The target is a nonstructural protein.

Target sequence: MIFKIFAIYDQKAGAYLPPFFLPTDGMATRTFSDCVNKEDHQFHAHPADYTLFGLGEFDDETAAIIPFEVVKSYGTGVEFIDQPPPEI

Starting nanobody (VHH) binder, numbered sequentially along its chain: QVQLQESGGGLVQAGGSLRLSCKASGIILSDHNTTWYRQAPGKERELVALINIRGYRYTVDSVKGRFTISRDNVQNTVYLEMNNLKPEDTAVYYCNARLRETGEEYWGQGTQVTVSS

Co-folded model of the target and the binder:
Amino acid sequence: MIFKIFAIYDQKAGAYLPPFFLPTDGMATRTFSDCVNKEDHQFHAHPADYTLFGLGEFDDETAAIIPFEVVKSYGTGVEFIDQPPPEI
Amino acid sequence: QVQLQESGGGLVQAGGSLRLSCKASGIILSDHNTTWYRQAPGKERELVALINIRGYRYTVDSVKGRFTISRDNVQNTVYLEMNNLKPEDTAVYYCNARLRETGEEYWGQGTQVTVSS
């Protein structure tokens, strides 16, 4: 099975959080969206500081890791906020 | 074929106003996160404002209170209303549309905004 490799870039820290593996882009964007919209999560508190990236692929049969030539941006946390901002 | 067409740029005096438009064809902007970026000569491209698929609006601190992003779903167009313009707002303004689930994105060719003192 080919997994996709993702990481979240913390702009304030100037570094990526530890990478994670999921089968599809949709699973990664849904997971990131859930974190952004969860009131007690750090991504909710500072959504503009975090960006979801795709880094490459992982083959669980061969243990091959194949990085993308250029990392793929899925957007910052503000792109995933589900609730409108409060009035005023 | 997907196209984003920016318009509404031009030369304006400091304190003036402009309204930028990003009209899309080949995609439905309400299904995309739409972002205005700008790039001044010799500087990196920077995010200015965005409106996401849920209608959440975000603007950077340097333009907060002066710029407003909006979307007209009937016209398939996103606007950037720019008020109280300053010379430091001078840049090429670009429209970007990104599909939330796949990260697929489209760029317009840009519209020049020049603010004279």

All structures and outcomes here are computed from models of the binding interface, not measured.

## Design 1: L50K/R54E

L50K/R54E is predicted to weaken binding greatly, so the starting sequence remains the incumbent. In the binder's CDR2 loop, Leu50 rests against target Val78, and Arg54 forms a salt bridge with target Asp82. The variant cannot be placed reliably. A charge beside valine and an acid facing aspartate are both plausible causes.

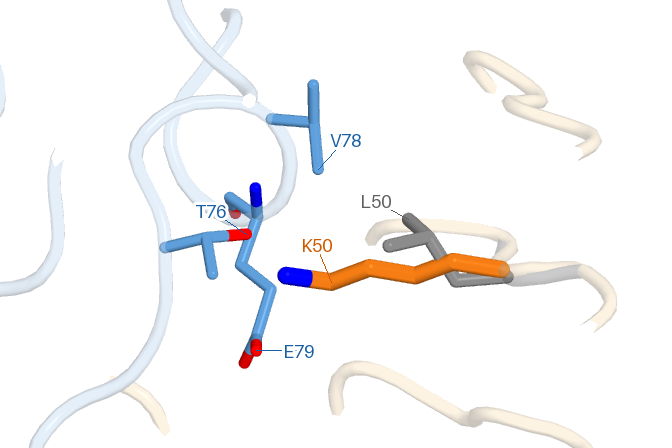
L50K on the incumbent's pose near target Thr76, Val78 and Glu79, with the old side chain gray, the new one orange and target residues blue. The close-ups each come from a single predicted structure, whose polar contacts are dashed; some don't hold up in repeat predictions, and the text doesn't count them.

## Design 2: Y56D/G103V

Y56D/G103V ranks better and becomes the incumbent. Binder Asp56 gives up the tyrosine's contacts with target Val78, Ile81 and Pro85. In CDR3, Val103 settles against target Lys72 and Tyr74, which glycine only grazed, and this added nonpolar surface may outweigh the loss.

The pose also shifts. Binder framework residues Glu44 and Arg45 gain hydrogen bonds to target Tyr9 and Gln11, respectively. Binder Asn33 and Asn52 stop packing against target Glu79, and Asn33 loses its bond to that residue's backbone.

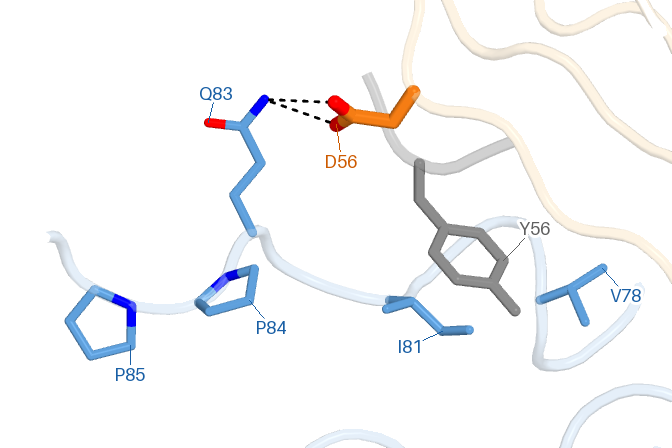
Y56D beside target Val78, Ile81 and Pro85.

## Design 3: D56L/R98K

With D56L/R98K, the modelled interaction gets much weaker, and no dependable pose emerges. Binder Asp56 has no steady contact to lose. Arg98 in CDR3, however, hydrogen-bonds to the backbone and side chain of target Ser73, lies along the strand through Gly75, and forms a salt bridge with target Glu79. Lysine keeps the charge but probably cannot reproduce the network of arginine's flat, branched tip.

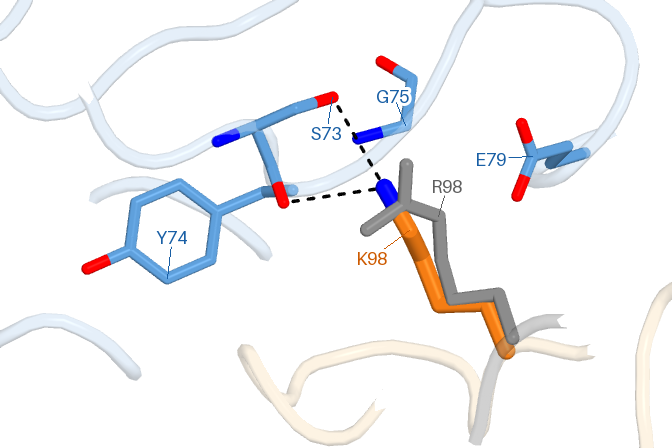
R98K beside target Ser73, Tyr74, Gly75 and Glu79.

## Design 4: E101Y

E101Y ranks about the same and is not kept. Binder Glu101, in CDR3, touches target Thr29 and Phe80, whereas tyrosine touches only Phe80. Pairing two aromatic rings is chemically reasonable, but here it brings no clear net gain.

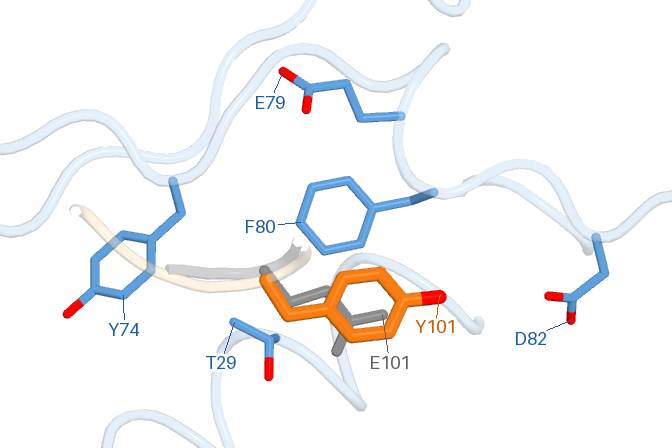
E101Y near target Thr29 and Phe80.

## Design 5: V103G

Reverting with V103G is expected to hurt badly, and the binder's placement becomes uncertain. Glycine removes the side chain that meets target Lys72 and Tyr74. Because this replacement comes alone, it shows that the incumbent, with Asp56 in place, depends on Val103 in the predictions.

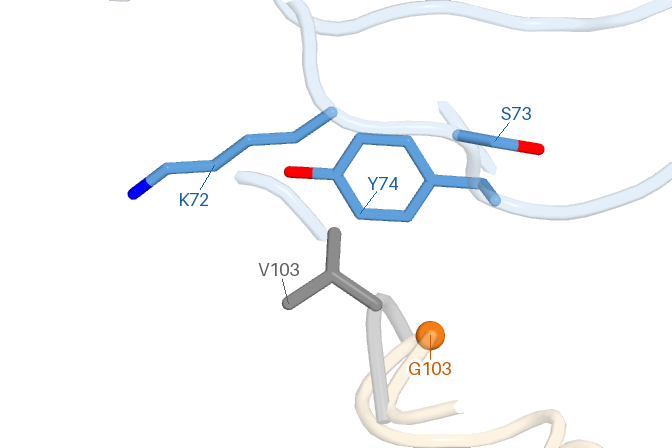
V103G on the incumbent's pose, beside target Lys72, Ser73 and Tyr74.

## Design 6: R54H/V103L

R54H/V103L is a far poorer predicted binder, with no trustworthy pose. Binder Arg54 now only brushes target Ile81 and Asp82, though its charge may still matter. Leucine at binder position 103 stays nonpolar but reaches farther than valine, and may fit poorly against target Lys72 and Tyr74.

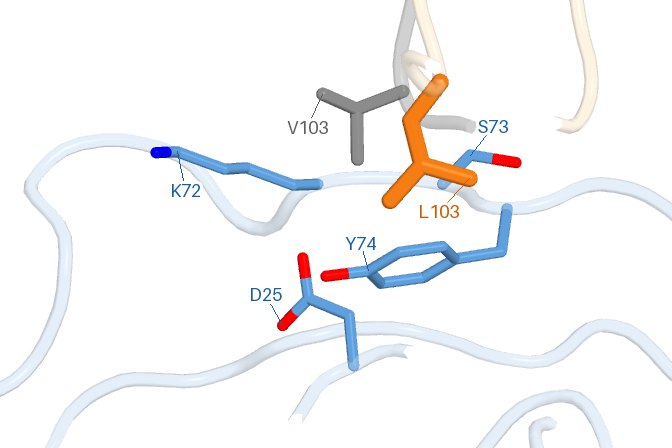
V103L on the incumbent's pose, near target Lys72 and Tyr74.

## Design 7: R54S/E101D/T102E

R54S/E101D/T102E ranks far worse, leaving the pose unresolved. The binder loses an arginine near target Asp82, shortens the side chain touching target Thr29 and Phe80, and gains an acid near target Ser73 and Tyr74. The more negative surface may suit this acidic site poorly.

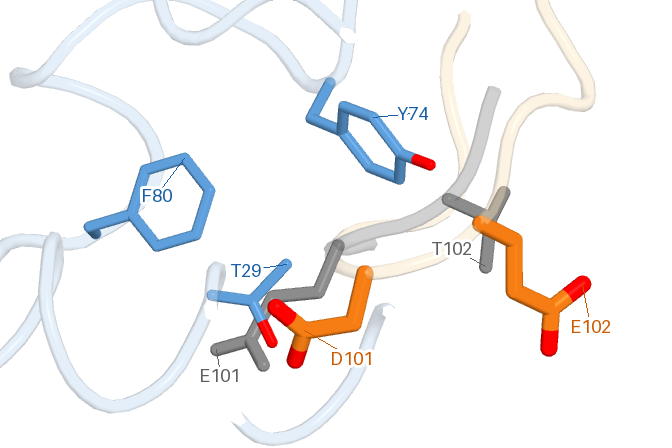
E101D/T102E on the incumbent's pose, with target Thr29, Tyr74 and Phe80.

## Design 8: N33K/T102S/V103W

N33K/T102S/V103W is predicted to weaken binding sharply. Binder Asn33, in CDR1, hydrogen-bonds to target Glu79, while binder Thr102 makes little contact. Lysine might overshoot that bond despite its complementary charge, or tryptophan might crowd the valine's site. Without a reliable structure, neither explanation can be confirmed.

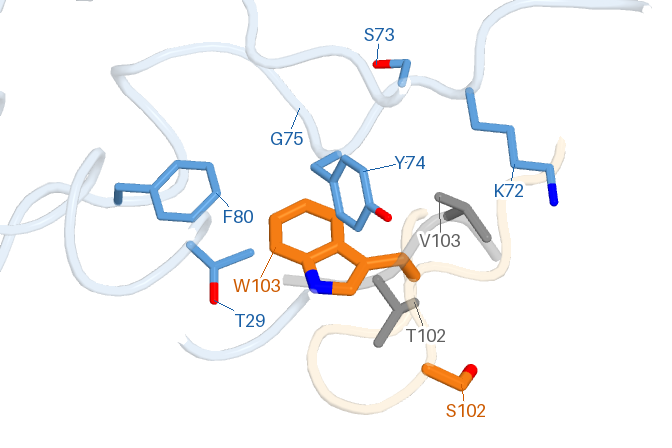
T102S/V103W on the incumbent's pose, near target Lys72, Ser73 and Tyr74.

## Design 9: N33D/L50G

After N33D/L50G, the modelled interaction is much weaker and its geometry uncertain. Aspartate puts a negative charge where binder Asn33 bonds to target Glu79, and glycine removes the leucine covering target Val78 and Glu79. Repulsion and lost packing could both loosen the hold on this short helix.

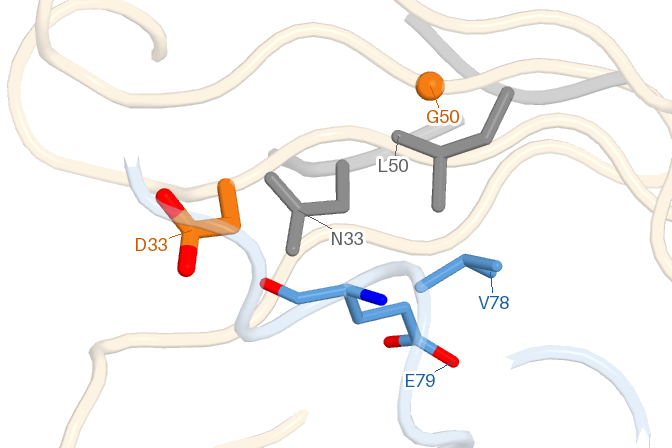
N33D/L50G beside target Val78 and Glu79.

## Design 10: R54N/D56L/V103G

R54N/D56L/V103G ranks worse and yields no convincing pose. The binder again loses the valine against target Lys72 and Tyr74, along with the positive charge near target Asp82. The drop is smaller than with V103G alone, for reasons the contacts do not reveal.

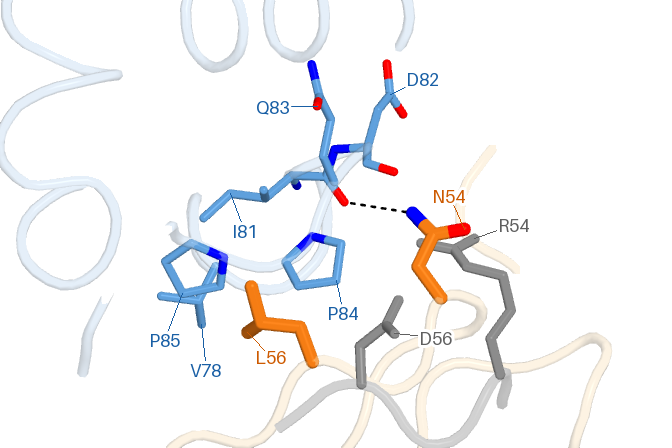
R54N/D56L near target Val78, Ile81 and Asp82.

## Design 11: Y58E/V103Y

Y58E/V103Y is expected to hurt severely, and the complex cannot be modelled with confidence. Binder Tyr58, in CDR2, covers target Ala48 and Val78, a nonpolar patch unlikely to welcome glutamate. Tyrosine at binder position 103 may also be too bulky for the space valine fills.

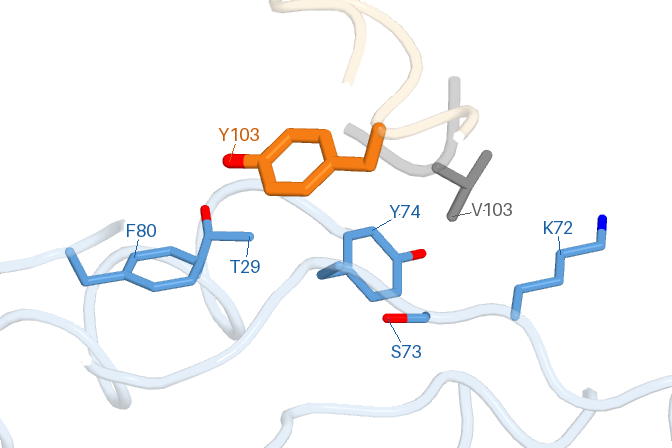
V103Y on the incumbent's pose, near target Lys72, Tyr74 and Phe80.

## Design 12: R54F/R98L/E105H

R54F/R98L/E105H makes a much poorer predicted binder with no settled position. Binder Arg54 and Glu105 only skim the target, the latter at target Ser73. The likeliest cause is therefore R98L, since leucine supplies neither the hydrogen bonds to target Ser73 nor the salt bridge to target Glu79, although it is not tested alone.

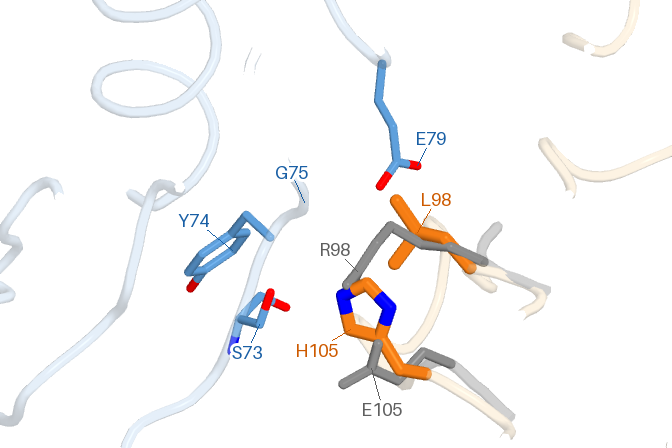
R98L/E105H on the incumbent's pose, beside target Ser73, Tyr74 and Glu79.

## Design 13: N33D/L50Y/D56N

N33D/L50Y/D56N ranks far worse, and its contacts cannot be assigned. Binder Asp33 again risks repelling target Glu79, while Tyr50 may be too large for the leucine's place against target Val78 and Glu79. D56N alters a binder residue with no steady partner.

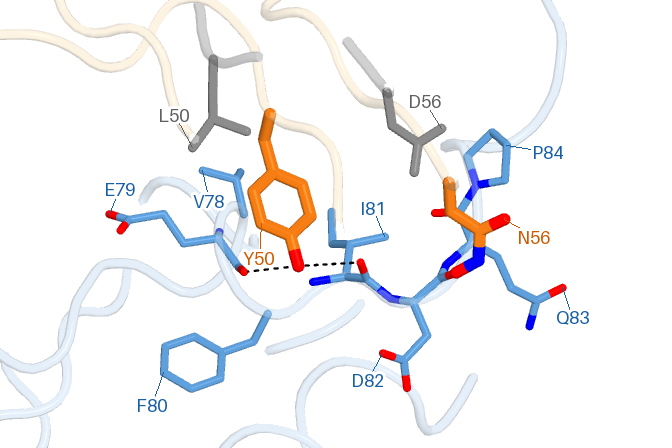
L50Y/D56N near target Val78, Glu79 and Ile81.

## Design 14: R54F/D56E/E105M

R54F/D56E/E105M is predicted to weaken binding greatly, with no credible pose. None of the three original binder residues makes more than a glancing contact, so the contacts do not explain the result. Losing Arg54's attraction to the acidic site is one possibility.

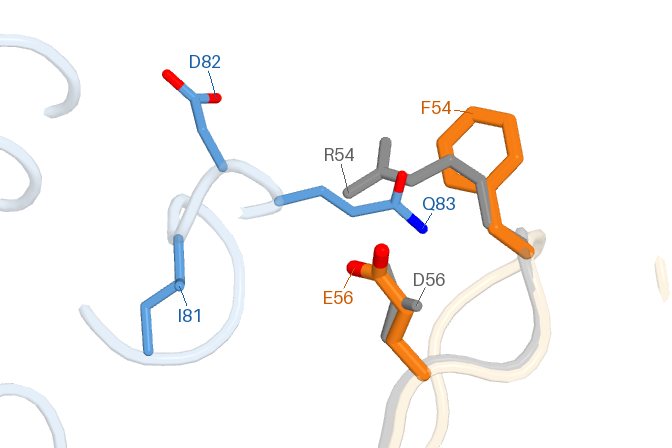
R54F/D56E on the incumbent's pose, near target Ile81, Asp82 and Gln83.

## Design 15: L50I/Y58W

With L50I/Y58W, the modelled interaction gets far weaker and the pose becomes doubtful. Binder Leu50 and Tyr58 both press against target Val78. Isoleucine branches closer to the backbone and tryptophan enlarges the ring, which suggests that shape matters here even when chemical class is preserved.

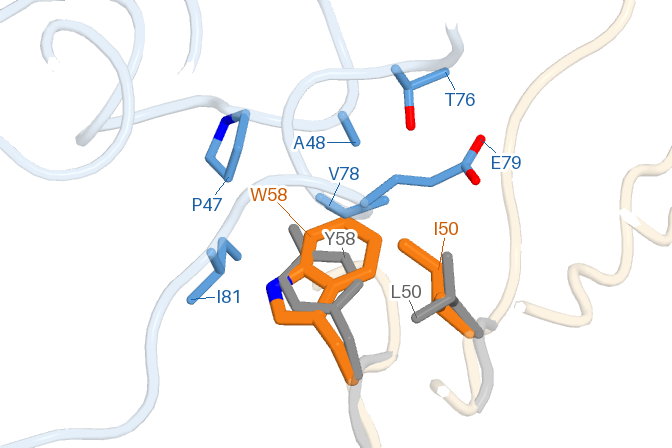
L50I/Y58W on the incumbent's pose, around target Ala48, Val78 and Glu79.

## Design 16: L50H

L50H is predicted to strengthen binding and becomes the incumbent. Histidine keeps the leucine's contacts with target Val78 and Glu79, and its compact polar ring may better suit a surface that is partly nonpolar and partly charged. Nearby, binder Tyr58 trades target Ala48 for Ile81, and binder Arg98 adds packing against target Glu79.

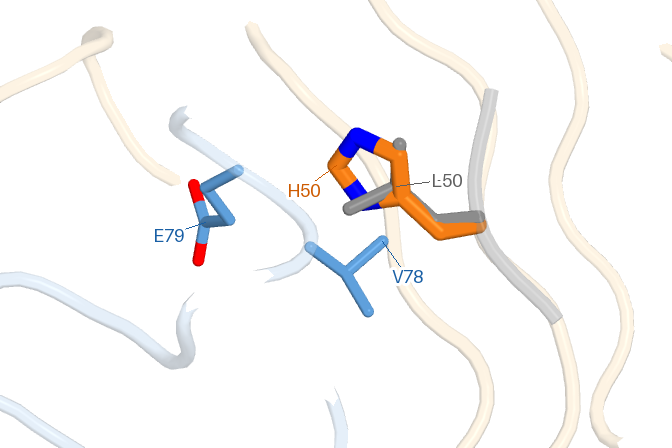
L50H beside target Val78 and Glu79.

## Design 17: R54L/V103I

R54L/V103I ranks far worse than the new incumbent and has no reliable placement. Binder Arg54 now hydrogen-bonds to the backbone of target Asp82, which a leucine side chain cannot do. Isoleucine's extra carbon might also crowd target Lys72 and Tyr74, but the two effects cannot be separated.

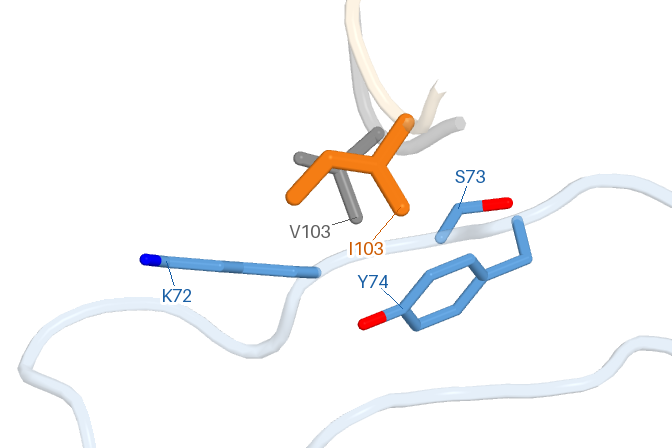
V103I on the incumbent's pose, beside target Lys72, Ser73 and Tyr74.

## Design 18: R98I/V103G

R98I/V103G is expected to hurt greatly, and the binding geometry is left undetermined. The binder loses both of its main holds on the target strand from Lys72 to Gly75, plus the charge that pairs with target Glu79. V103G is already costly alone in Design 5, so isoleucine's share is unclear.

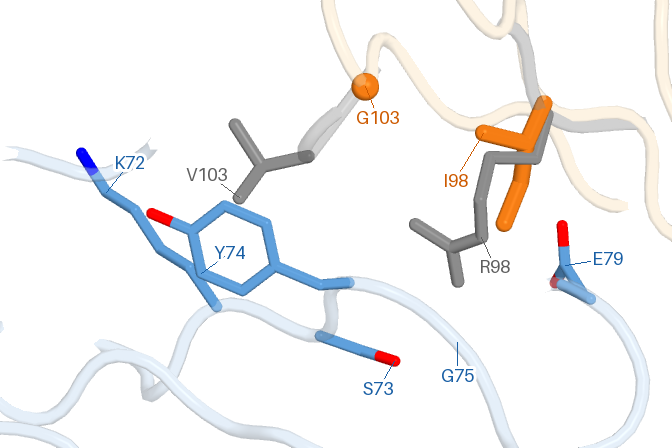
R98I/V103G on the incumbent's pose, along target Lys72 to Gly75 and Glu79.

## Design 19: H32Y/I53A/E101Y

H32Y/I53A/E101Y is a better predicted binder, and all three replacements are kept. Binder positions 32 in CDR1 and 53 in CDR2 have no steady target contact before or after, and Tyr101 touches target Phe80 just as glutamate does. Binder Arg100 gains a hydrogen bond to the backbone of target Glu79. Since E101Y alone is neutral on an earlier incumbent, the gain may come from a combined adjustment of the loops.

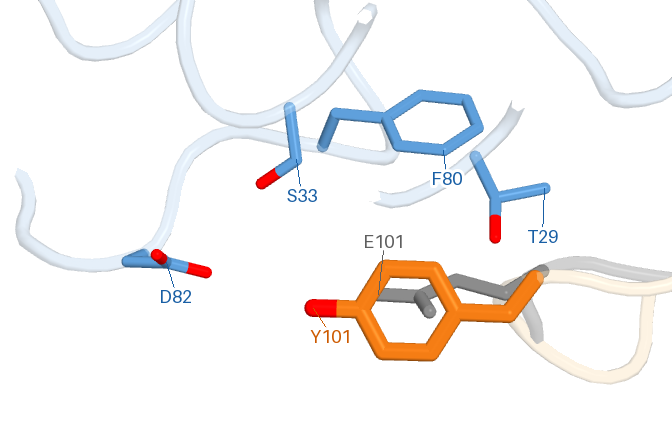
E101Y near target Thr29, Ser33, Phe80 and Asp82.

## The final design

Design 19 is the best overall, carrying H32Y/L50H/I53A/Y56D/E101Y/G103V. It ranks far better than the start, and its predicted interface is moderately confident.

Final sequence: QVQLQESGGGLVQAGGSLRLSCKASGIILSDYNTTWYRQAPGKERELVAHINARGDRYTVDSVKGRFTISRDNVQNTVYLEMNNLKPEDTAVYYCNARLRYTVEEYWGQGTQVTVSS

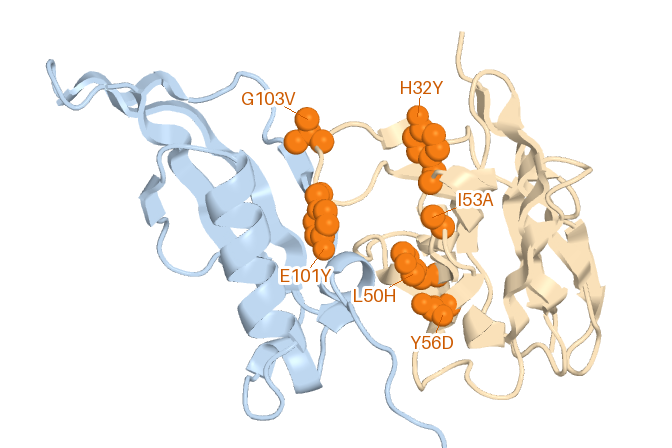
The final complex, with the target pale blue, the binder pale orange and side chains that differ from the start as orange spheres.

## What the target wants

The predictions favor a binder that holds both the target's Lys72 to Gly75 strand and its Val78 to Phe80 helix. Binder Arg98 links the two through hydrogen bonds and a salt bridge, while a small branched valine at 103 fits against the strand. Around the helix, the favored binder residues are a neutral hydrogen-bonding asparagine at 33, histidine at 50 and tyrosine at 58, with either tyrosine or glutamate at 101. Binder Arg54 and Arg100 bond to the target backbone, and framework Glu44, Arg45 and Leu47 extend the interface.

The clearest thing to avoid is glycine at binder position 103. The predictions also disfavor designs that enlarge that residue, replace Arg54, Tyr58 or Arg98, or put acids at binder positions 33 and 54, facing target Glu79 and Asp82. These cautions are less certain, because each rests on replacements made in combination.